# Shaping a minibinder against flavodoxin

The target is a flavodoxin from Bacteroidota, possibly a single domain of the protein.

Target sequence: MIHYNMKKTALIFWPESGNVDNVANKIVERFNSDEIAKVSVRDVNDKILSECDNWIIGGSTVGSHVWEDADDSNKWHTFFKHLDEIDLSKKTVAFYGLGDQILYPHHFVDGLGVLQEEFEKRNAKITGQWPTDGYKFFESDGQKDGKFFGLALDEDNQDELTDERIDKWLSIIKKDFK

Starting binder sequence: GLEELQAQLEALQATLKVLENRLSALKAAGDDSSEVARAIRQTKEELQETRSVARGIVKEMKAQ

Modelled complex:
Amino acid sequence: MIHYNMKKTALIFWPESGNVDNVANKIVERFNSDEIAKVSVRDVNDKILSECDNWIIGGSTVGSHVWEDADDSNKWHTFFKHLDEIDLSKKTVAFYGLGDQILYPHHFVDGLGVLQEEFEKRNAKITGQWPTDGYKFFESDGQKDGKFFGLALDEDNQDELTDERIDKWLSIIKKDFK
Amino acid sequence: GLEELQAQLEALQATLKVLENRLSALKAAGDDSSEVARAIRQTKEELQETRSVARGIVKEMKAQ
Repeated sequence: MIHYNMKKTALIFWPESGNVDNVANKIVERFNSDEIAKVSVRDVNDKILSECDNWIIGGSTVGSHVWEDADDSNKWHTFFKHLDEIDLSKKTVAFYGLGDQILYPHHFVDGLGVLQEEFEKRNAKITGQWPTDGYKFFESDGQKDGKFFGLALDEDNQDELTDERIDKWLSIIKKDFK
Repeated sequence: GLEELQAQLEALQATLKVLENRLSALKAAGDDSSEVARAIRQTKEELQETRSVARGIVKEMKAQ
């Protein structure tokens, strides 16, 4: 097992075995293996959370509404309760969110809004705002004033743009990561 | 059409939100919540069916 004091970045994601997980793999591939630890929300522990100064948090609905999966809401709720035990003021965090801007044009990546609220109220340093240019949604809790609170991705309607969006977004957040 | 399905998806999402709020209130009061839980399951099933039809239409539009 690689000693965690060498890994500065934790990529924390939910749910497993879908587009959020696939994007997590694409992101991890853009780091050296000793720089980043990929962990599902189900598997986070105090050691990873205390030792990593940089966090990437990935989700889809993130409990933003009572959506299709109560299990998803429970996993995020448990994770946010766990954060109450941690001082986030020294952490730099960035978010990515998945959504379907065509089927849900009034709720595109609302989960980014949940992440923003939960980390902002706990005084984390949030980075990685992303422009809404190039998207075709009407409304989103995940944006304010033309900026998403994190990287917005649409694997159903714009999957051909995902690699380019990840590359550009990582160049932005790595400037603020320690 | 797609616009009608988008509106139906939004209506089903709004219904689900109301039902989940009722479920939470019933549980906090210690009241029987089984009818609301059943309605939630039925609403989720209809939402899945509607989403499946809508995605079929979007897929056809992209194939043109």

Every structure here, and every gain, loss or unchanged outcome, is a computed estimate rather than a measurement.

## Positions along the binder's two helices

Is the variant with p.Leu16Phe and p.Glu20Arg worth pursuing? No, it is predicted to bind worse than the starting design, which remains the baseline, the best design so far. Neither can be placed reliably on the target, so contacts cannot explain these helix 1 substitutions.

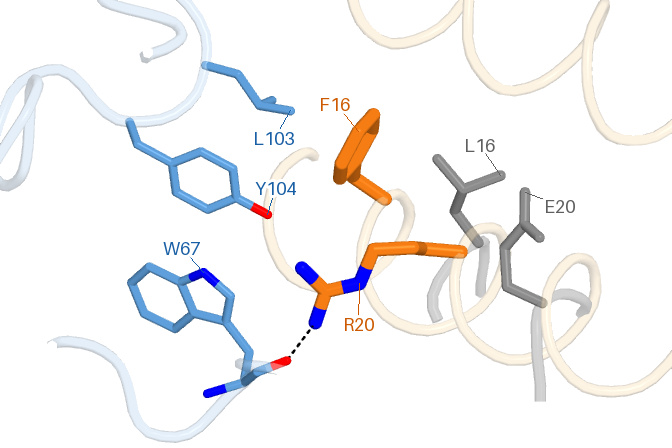
Binder substitutions p.Leu16Phe and p.Glu20Arg, with old side chains in gray, new ones in orange, and target Trp67, Leu103 and Tyr104 in blue. Throughout, dashed lines are the polar contacts of just the one model drawn; only those that persist from model to model count as bonds in the text.

Does p.Ile57Val strengthen or weaken the complex? It is predicted to do neither, and the baseline stays. The smaller valine, on helix 2, makes no consistent contact with the target.

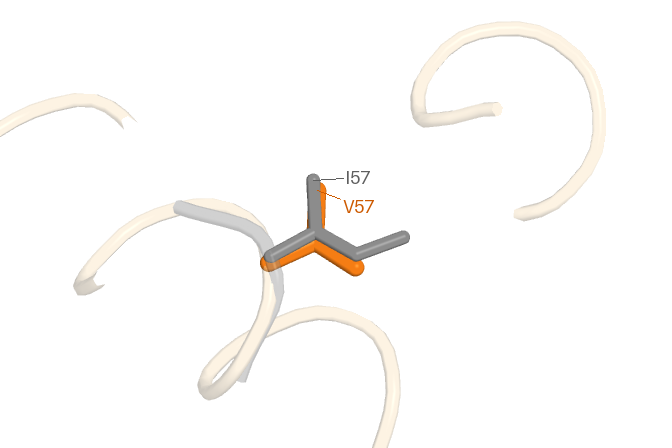
The site of p.Ile57Val, with no target residue close enough to draw.

Does p.Glu10Ile damage the interface? Yes, predicted binding suffers, and the substitution is dropped. Helix 1 trades a charge for a hydrophobic branch, but without a dependable pose the cause is unclear.

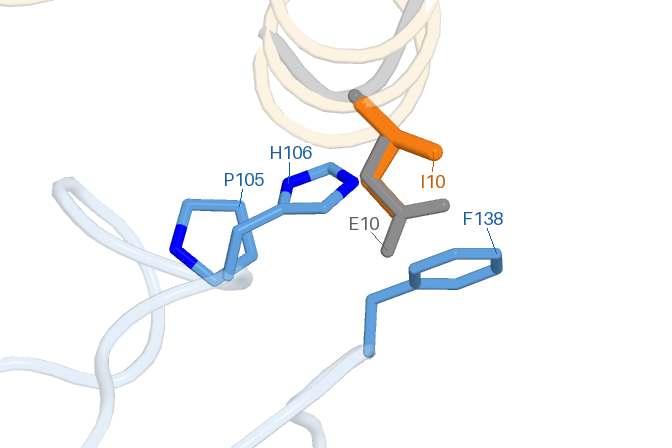
p.Glu10Ile beside target Pro105, His106 and Phe138.

Is p.Leu9Val worth keeping? No, it is expected to bind worse. Shortening this helix 1 side chain leaves the binder's placement as uncertain as before.

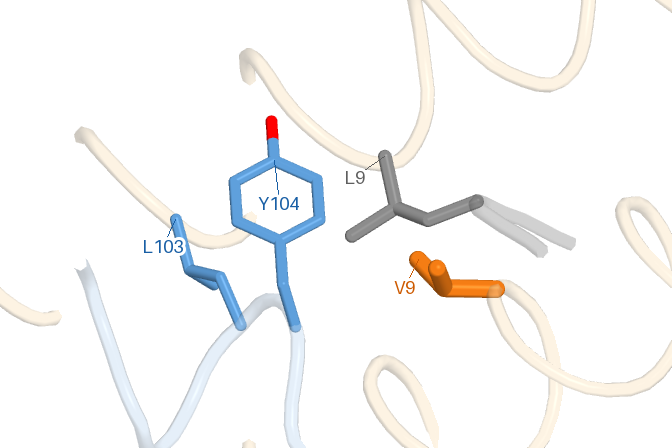
p.Leu9Val near target Leu103 and Tyr104.

Does p.Glu20His tighten or loosen the complex? It tightens the modelled complex greatly and becomes the baseline. The binder now has a defined pose, with His20 on helix 1 resting against target Trp67 and Ala70. A ring plausibly suits the tryptophan, and removing a negative charge may help beside this acidic loop.

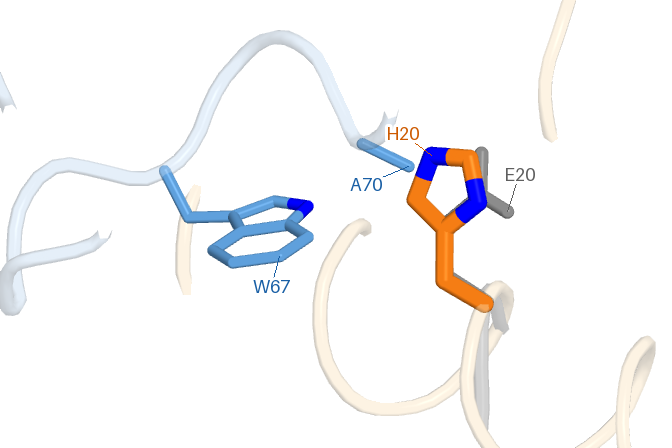
p.Glu20His with target Trp67 and Ala70.

## Around target Trp67, Leu103 and Tyr104

Does p.Gln13Thr harm the interface? No, predicted binding holds about level, though the baseline keeps glutamine. On helix 1, Gln13 touches target Val66 and Tyr104 and hydrogen-bonds to the tyrosine. Threonine instead meets target His65 and Trp67, apparently a fair exchange.

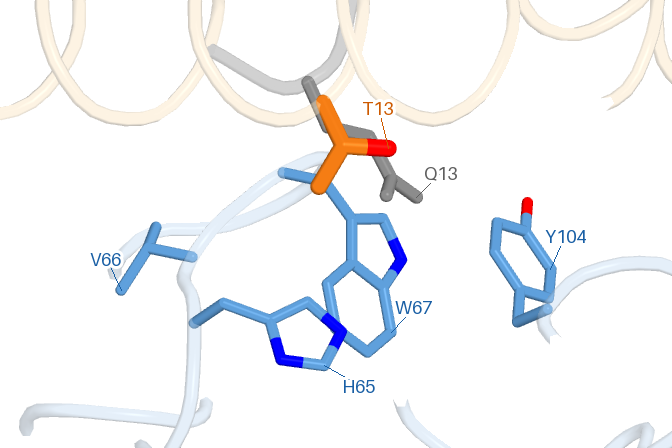
p.Gln13Thr among target His65, Val66, Trp67 and Tyr104.

Is p.Ala54Ile worth pursuing? No, computed binding is worse, so alanine stays. Ala54 on helix 2 only grazes target Leu103, whereas isoleucine presses against it, and binder Leu16 gains contact with target Trp67. The added contacts do not explain the loss, although the extra bulk may fit poorly.

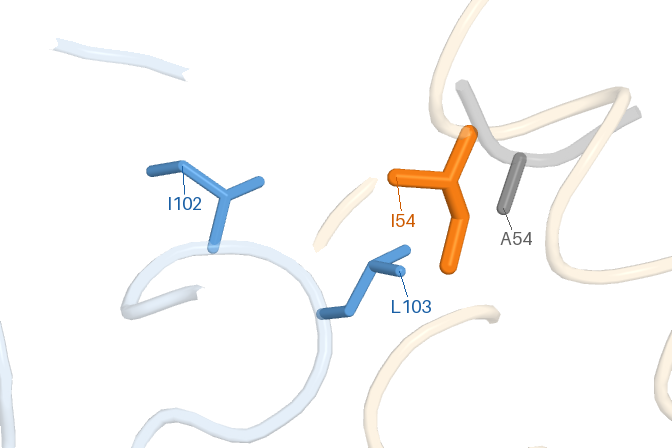
p.Ala54Ile beside target Ile102 and Leu103.

Do p.Val36Thr and p.Arg51Glu together strengthen or weaken the complex? They are predicted to strengthen it, and both helix 2 substitutions enter the baseline. Position 36 has no lasting target contact in either form. Position 51 stays against target Leu103 but exchanges a salt bridge with Glu68 for a hydrogen bond to Tyr104. Binder Gln13 and Leu16 also reach target Trp67, with Gln13 bonding to its backbone. Glu51 seems the likelier contributor, but this step cannot separate the two.

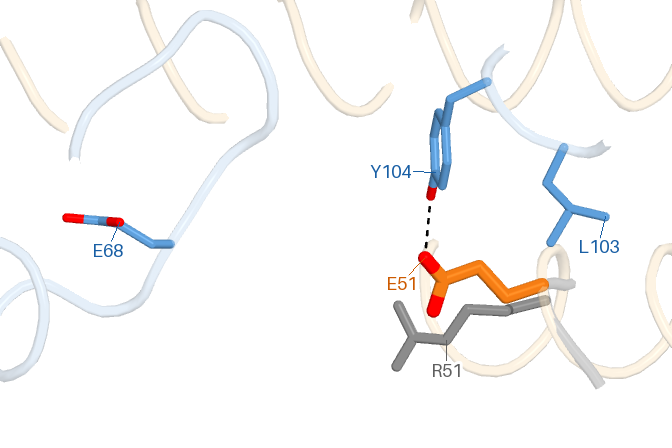
p.Arg51Glu with target Glu68, Leu103 and Tyr104.

Does p.Gln13Leu damage the interface? Yes, predicted binding suffers badly, and glutamine stays. Leucine cannot reproduce its side-chain hydrogen bonds to target Tyr104 and the Trp67 backbone, and the pose becomes unreliable. Since threonine is tolerated on an earlier baseline, polarity may matter more here than length.

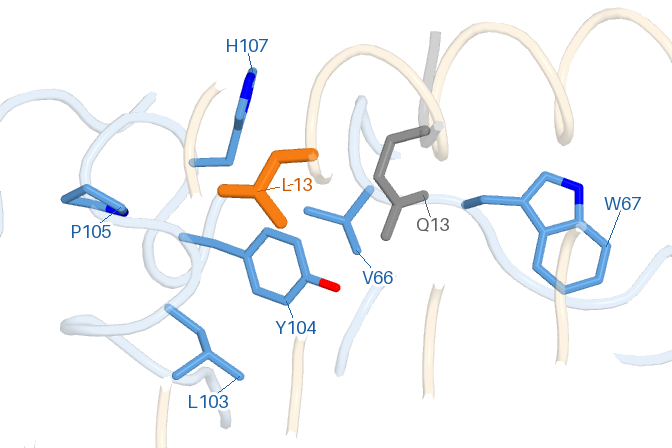
p.Gln13Leu near target Val66, Trp67 and Tyr104.

Is the pairing of p.Leu47Val and p.Glu51Trp worth pursuing? No, it is expected to bind far worse, with no clear placement on the target. Leu47 on helix 2 only brushes target Tyr104, and valine is shorter still, while bulky tryptophan replaces the glutamate bonded to that tyrosine. Either substitution could be responsible.

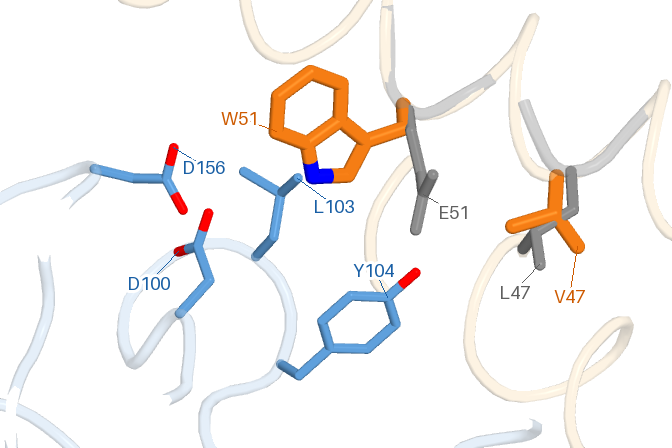
p.Leu47Val and p.Glu51Trp with target Asp100, Leu103, Tyr104 and Asp156.

## Facing target Asp69, Asp100 and Asp156

Do p.Lys44Glu and p.Arg55Thr make the complex stronger or weaker? The prediction is weaker, so neither is kept. On helix 2, position 44 loses its contact with target Trp67 and its salt bridge to Asp69. Position 55 loses its bridges to target Asp100 and Asp156 and scarcely reaches Leu103. Binder Gln13 and Ala54 lose contacts too. Removing positive charge opposite acidic residues is a plausible cause.

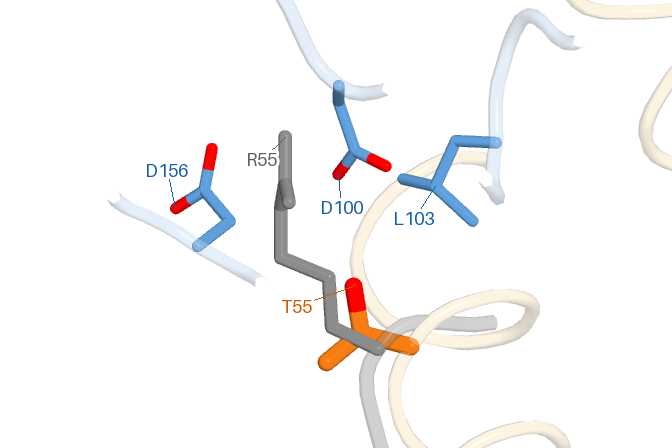
p.Arg55Thr beside target Asp100, Leu103 and Asp156.

Does p.Lys44Phe hurt the interface? Yes, computed binding falls sharply, the pose turns uncertain, and lysine stays. Phenylalanine could in principle lie against target Trp67, but it cannot pair with Asp69, which suggests that lysine's charge or flexibility matters.

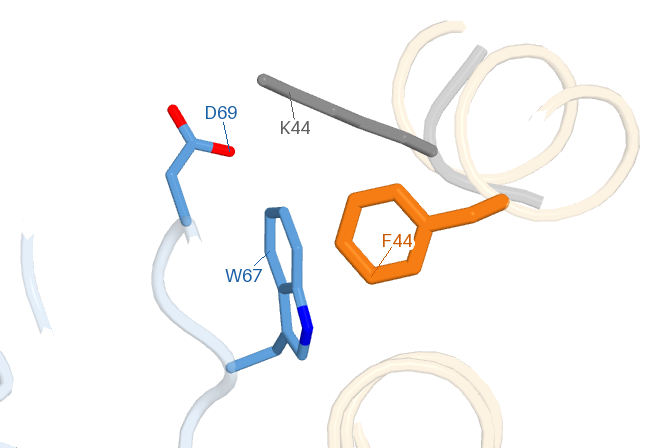
p.Lys44Phe with target Trp67 and Asp69.

Is p.Lys44Ile with p.Ile57Val worth carrying forward? No, it is predicted to bind far worse and has no trustworthy pose. Suspicion falls on position 44, which again loses the charge facing target Asp69. Ile57 has no regular target contact, although valine's earlier neutral outcome comes from a different baseline.

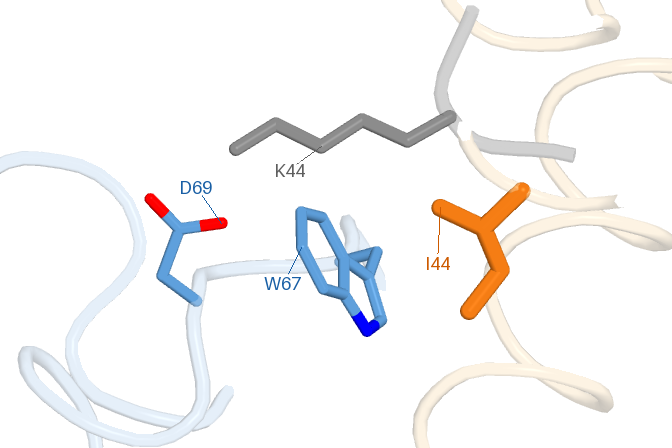
p.Lys44Ile near target Trp67 and Asp69.

Do p.Ala54Leu and p.Arg55Leu strengthen or weaken the complex? They weaken it greatly in the prediction, leaving the pose unresolved, and both are discarded. The original residues both touch target Leu103, but Arg55 also pairs with Asp100 and Asp156, which leucine cannot do. Crowding at position 54 may add to the cost.

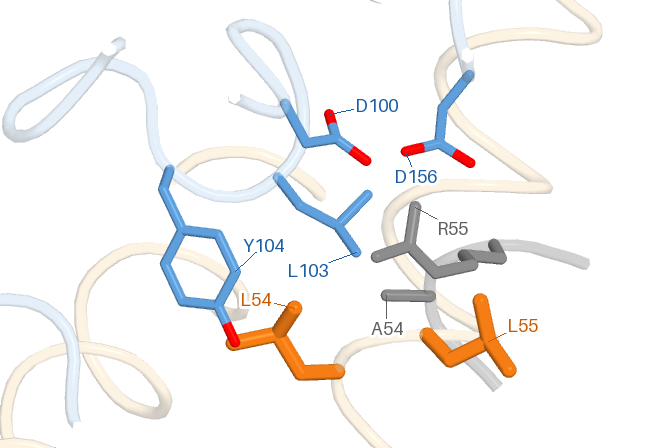
p.Ala54Leu and p.Arg55Leu among target Asp100, Leu103, Tyr104 and Asp156.

Does p.Arg55His damage the interface? Yes, binding is expected to suffer severely, so arginine remains. In a different pose, histidine hydrogen-bonds to target Asp100 and touches Leu103 and Asp156, but the salt bridges are gone. This single substitution suggests that a shorter, mostly neutral side chain cannot replace arginine's reach and charge.

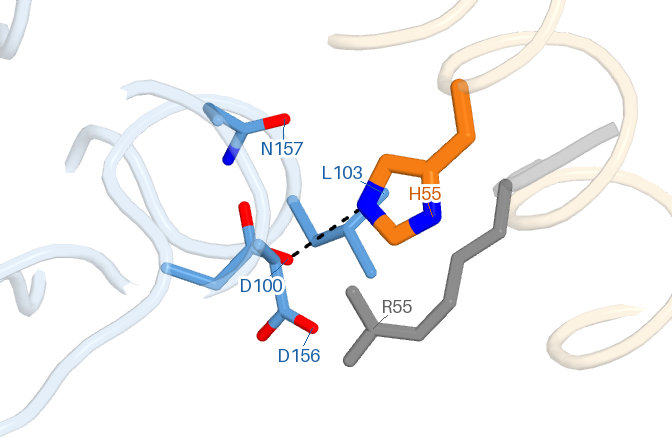
p.Arg55His with target Asp100, Leu103, Asp156 and Asn157.

## Helix 2 opposite target Tyr104

Is p.Glu51Asp worth pursuing? No, it is predicted to bind far worse. Aspartate keeps the charge and the hydrogen bond to target Tyr104 but, one carbon shorter, no longer lies against Leu103. Binder Gln6, Leu9 and Gln13 also lose contact with target Pro105, Leu103 and Val66, respectively. Length appears to matter here.

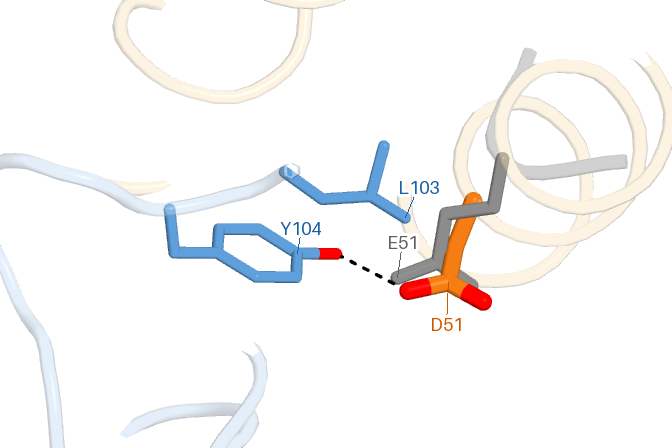
p.Glu51Asp beside target Leu103 and Tyr104.

Does p.Leu47Met tighten or loosen the complex? It tightens the modelled complex and joins the baseline. Methionine settles against target Tyr104, which leucine only skims, probably because it is longer and more flexible. The pose shifts as well: binder Leu9 moves from target Leu103 to Ile102, binder Gln13 bonds to the Ile102 backbone, and binder Leu16 meets Leu103. Binder Gln6 gives up its own bond to that backbone and its contact with target Pro105.

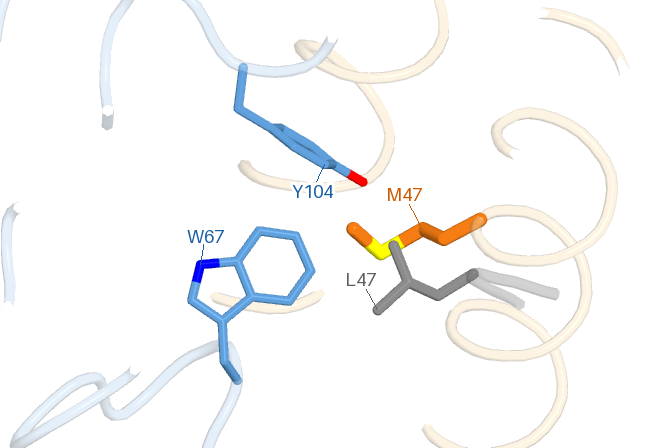
p.Leu47Met with target Trp67 and Tyr104.

Does p.Glu51Gly harm the interface? Yes, predicted binding drops steeply, and glutamate stays. Glycine loses the packing and hydrogen bond with target Tyr104 and hardly reaches Leu103. The pose shifts, undoing the contacts that binder Leu9, Gln13 and Leu16 have just gained, and new helix 1 contacts evidently do not compensate. Glycine may also destabilize the helix.

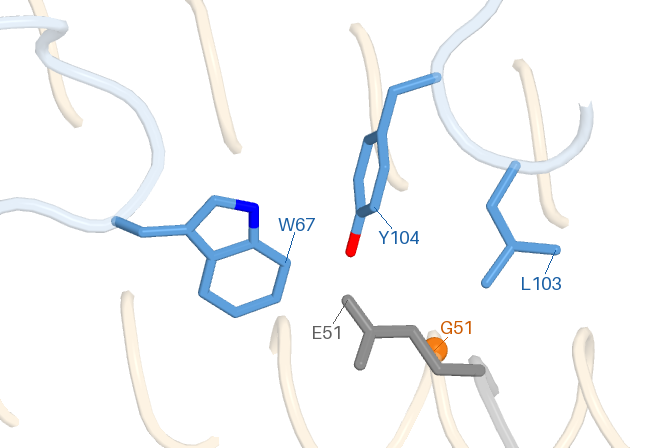
p.Glu51Gly near target Trp67, Leu103 and Tyr104.

## The whole interface

The best design overall carries p.Glu20His, p.Val36Thr, p.Leu47Met and p.Arg51Glu. It has a confidently modelled interface and is predicted to bind far better than the starting design.

Final binder sequence: GLEELQAQLEALQATLKVLHNRLSALKAAGDDSSETARAIRQTKEEMQETESVARGIVKEMKAQ

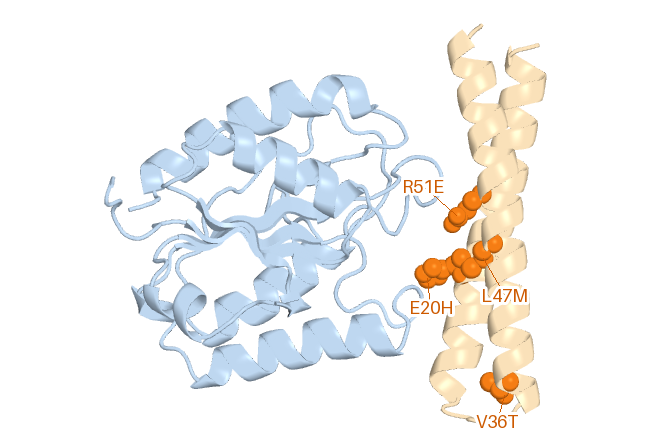
The final complex, with the target in pale blue, the binder in pale orange and side chains that differ from the start as orange spheres.

The predictions favor a binder that covers the target's hydrophobic loop residues and offers positive charge to the nearby aspartates. On helix 1, they favor histidine at position 20, against target Val66, Trp67 and His107, and a polar residue at 13, where glutamine bonds to the target Ile102 backbone. Binder Leu9 covers target Ile102, while binder Leu16 covers Leu103 and Tyr104.

On helix 2, they favor flexible methionine at 47, against target Tyr104, and a long polar side chain at 51, where glutamate both touches target Leu103 and bonds to Tyr104. Position 54 fares best as a small alanine, and 55 as an arginine bridging target Asp100 and Asp156. Binder Lys44 is also favored over the replacements tried, although its salt bridge is not among the final contacts. Binder Leu23, Lys27 and Lys62 touch the target too, but no step tests them.

The predictions disfavor removing the positive charge at 44 or 55, shortening the side chain at 51, adding bulk at 54 and placing leucine at 13.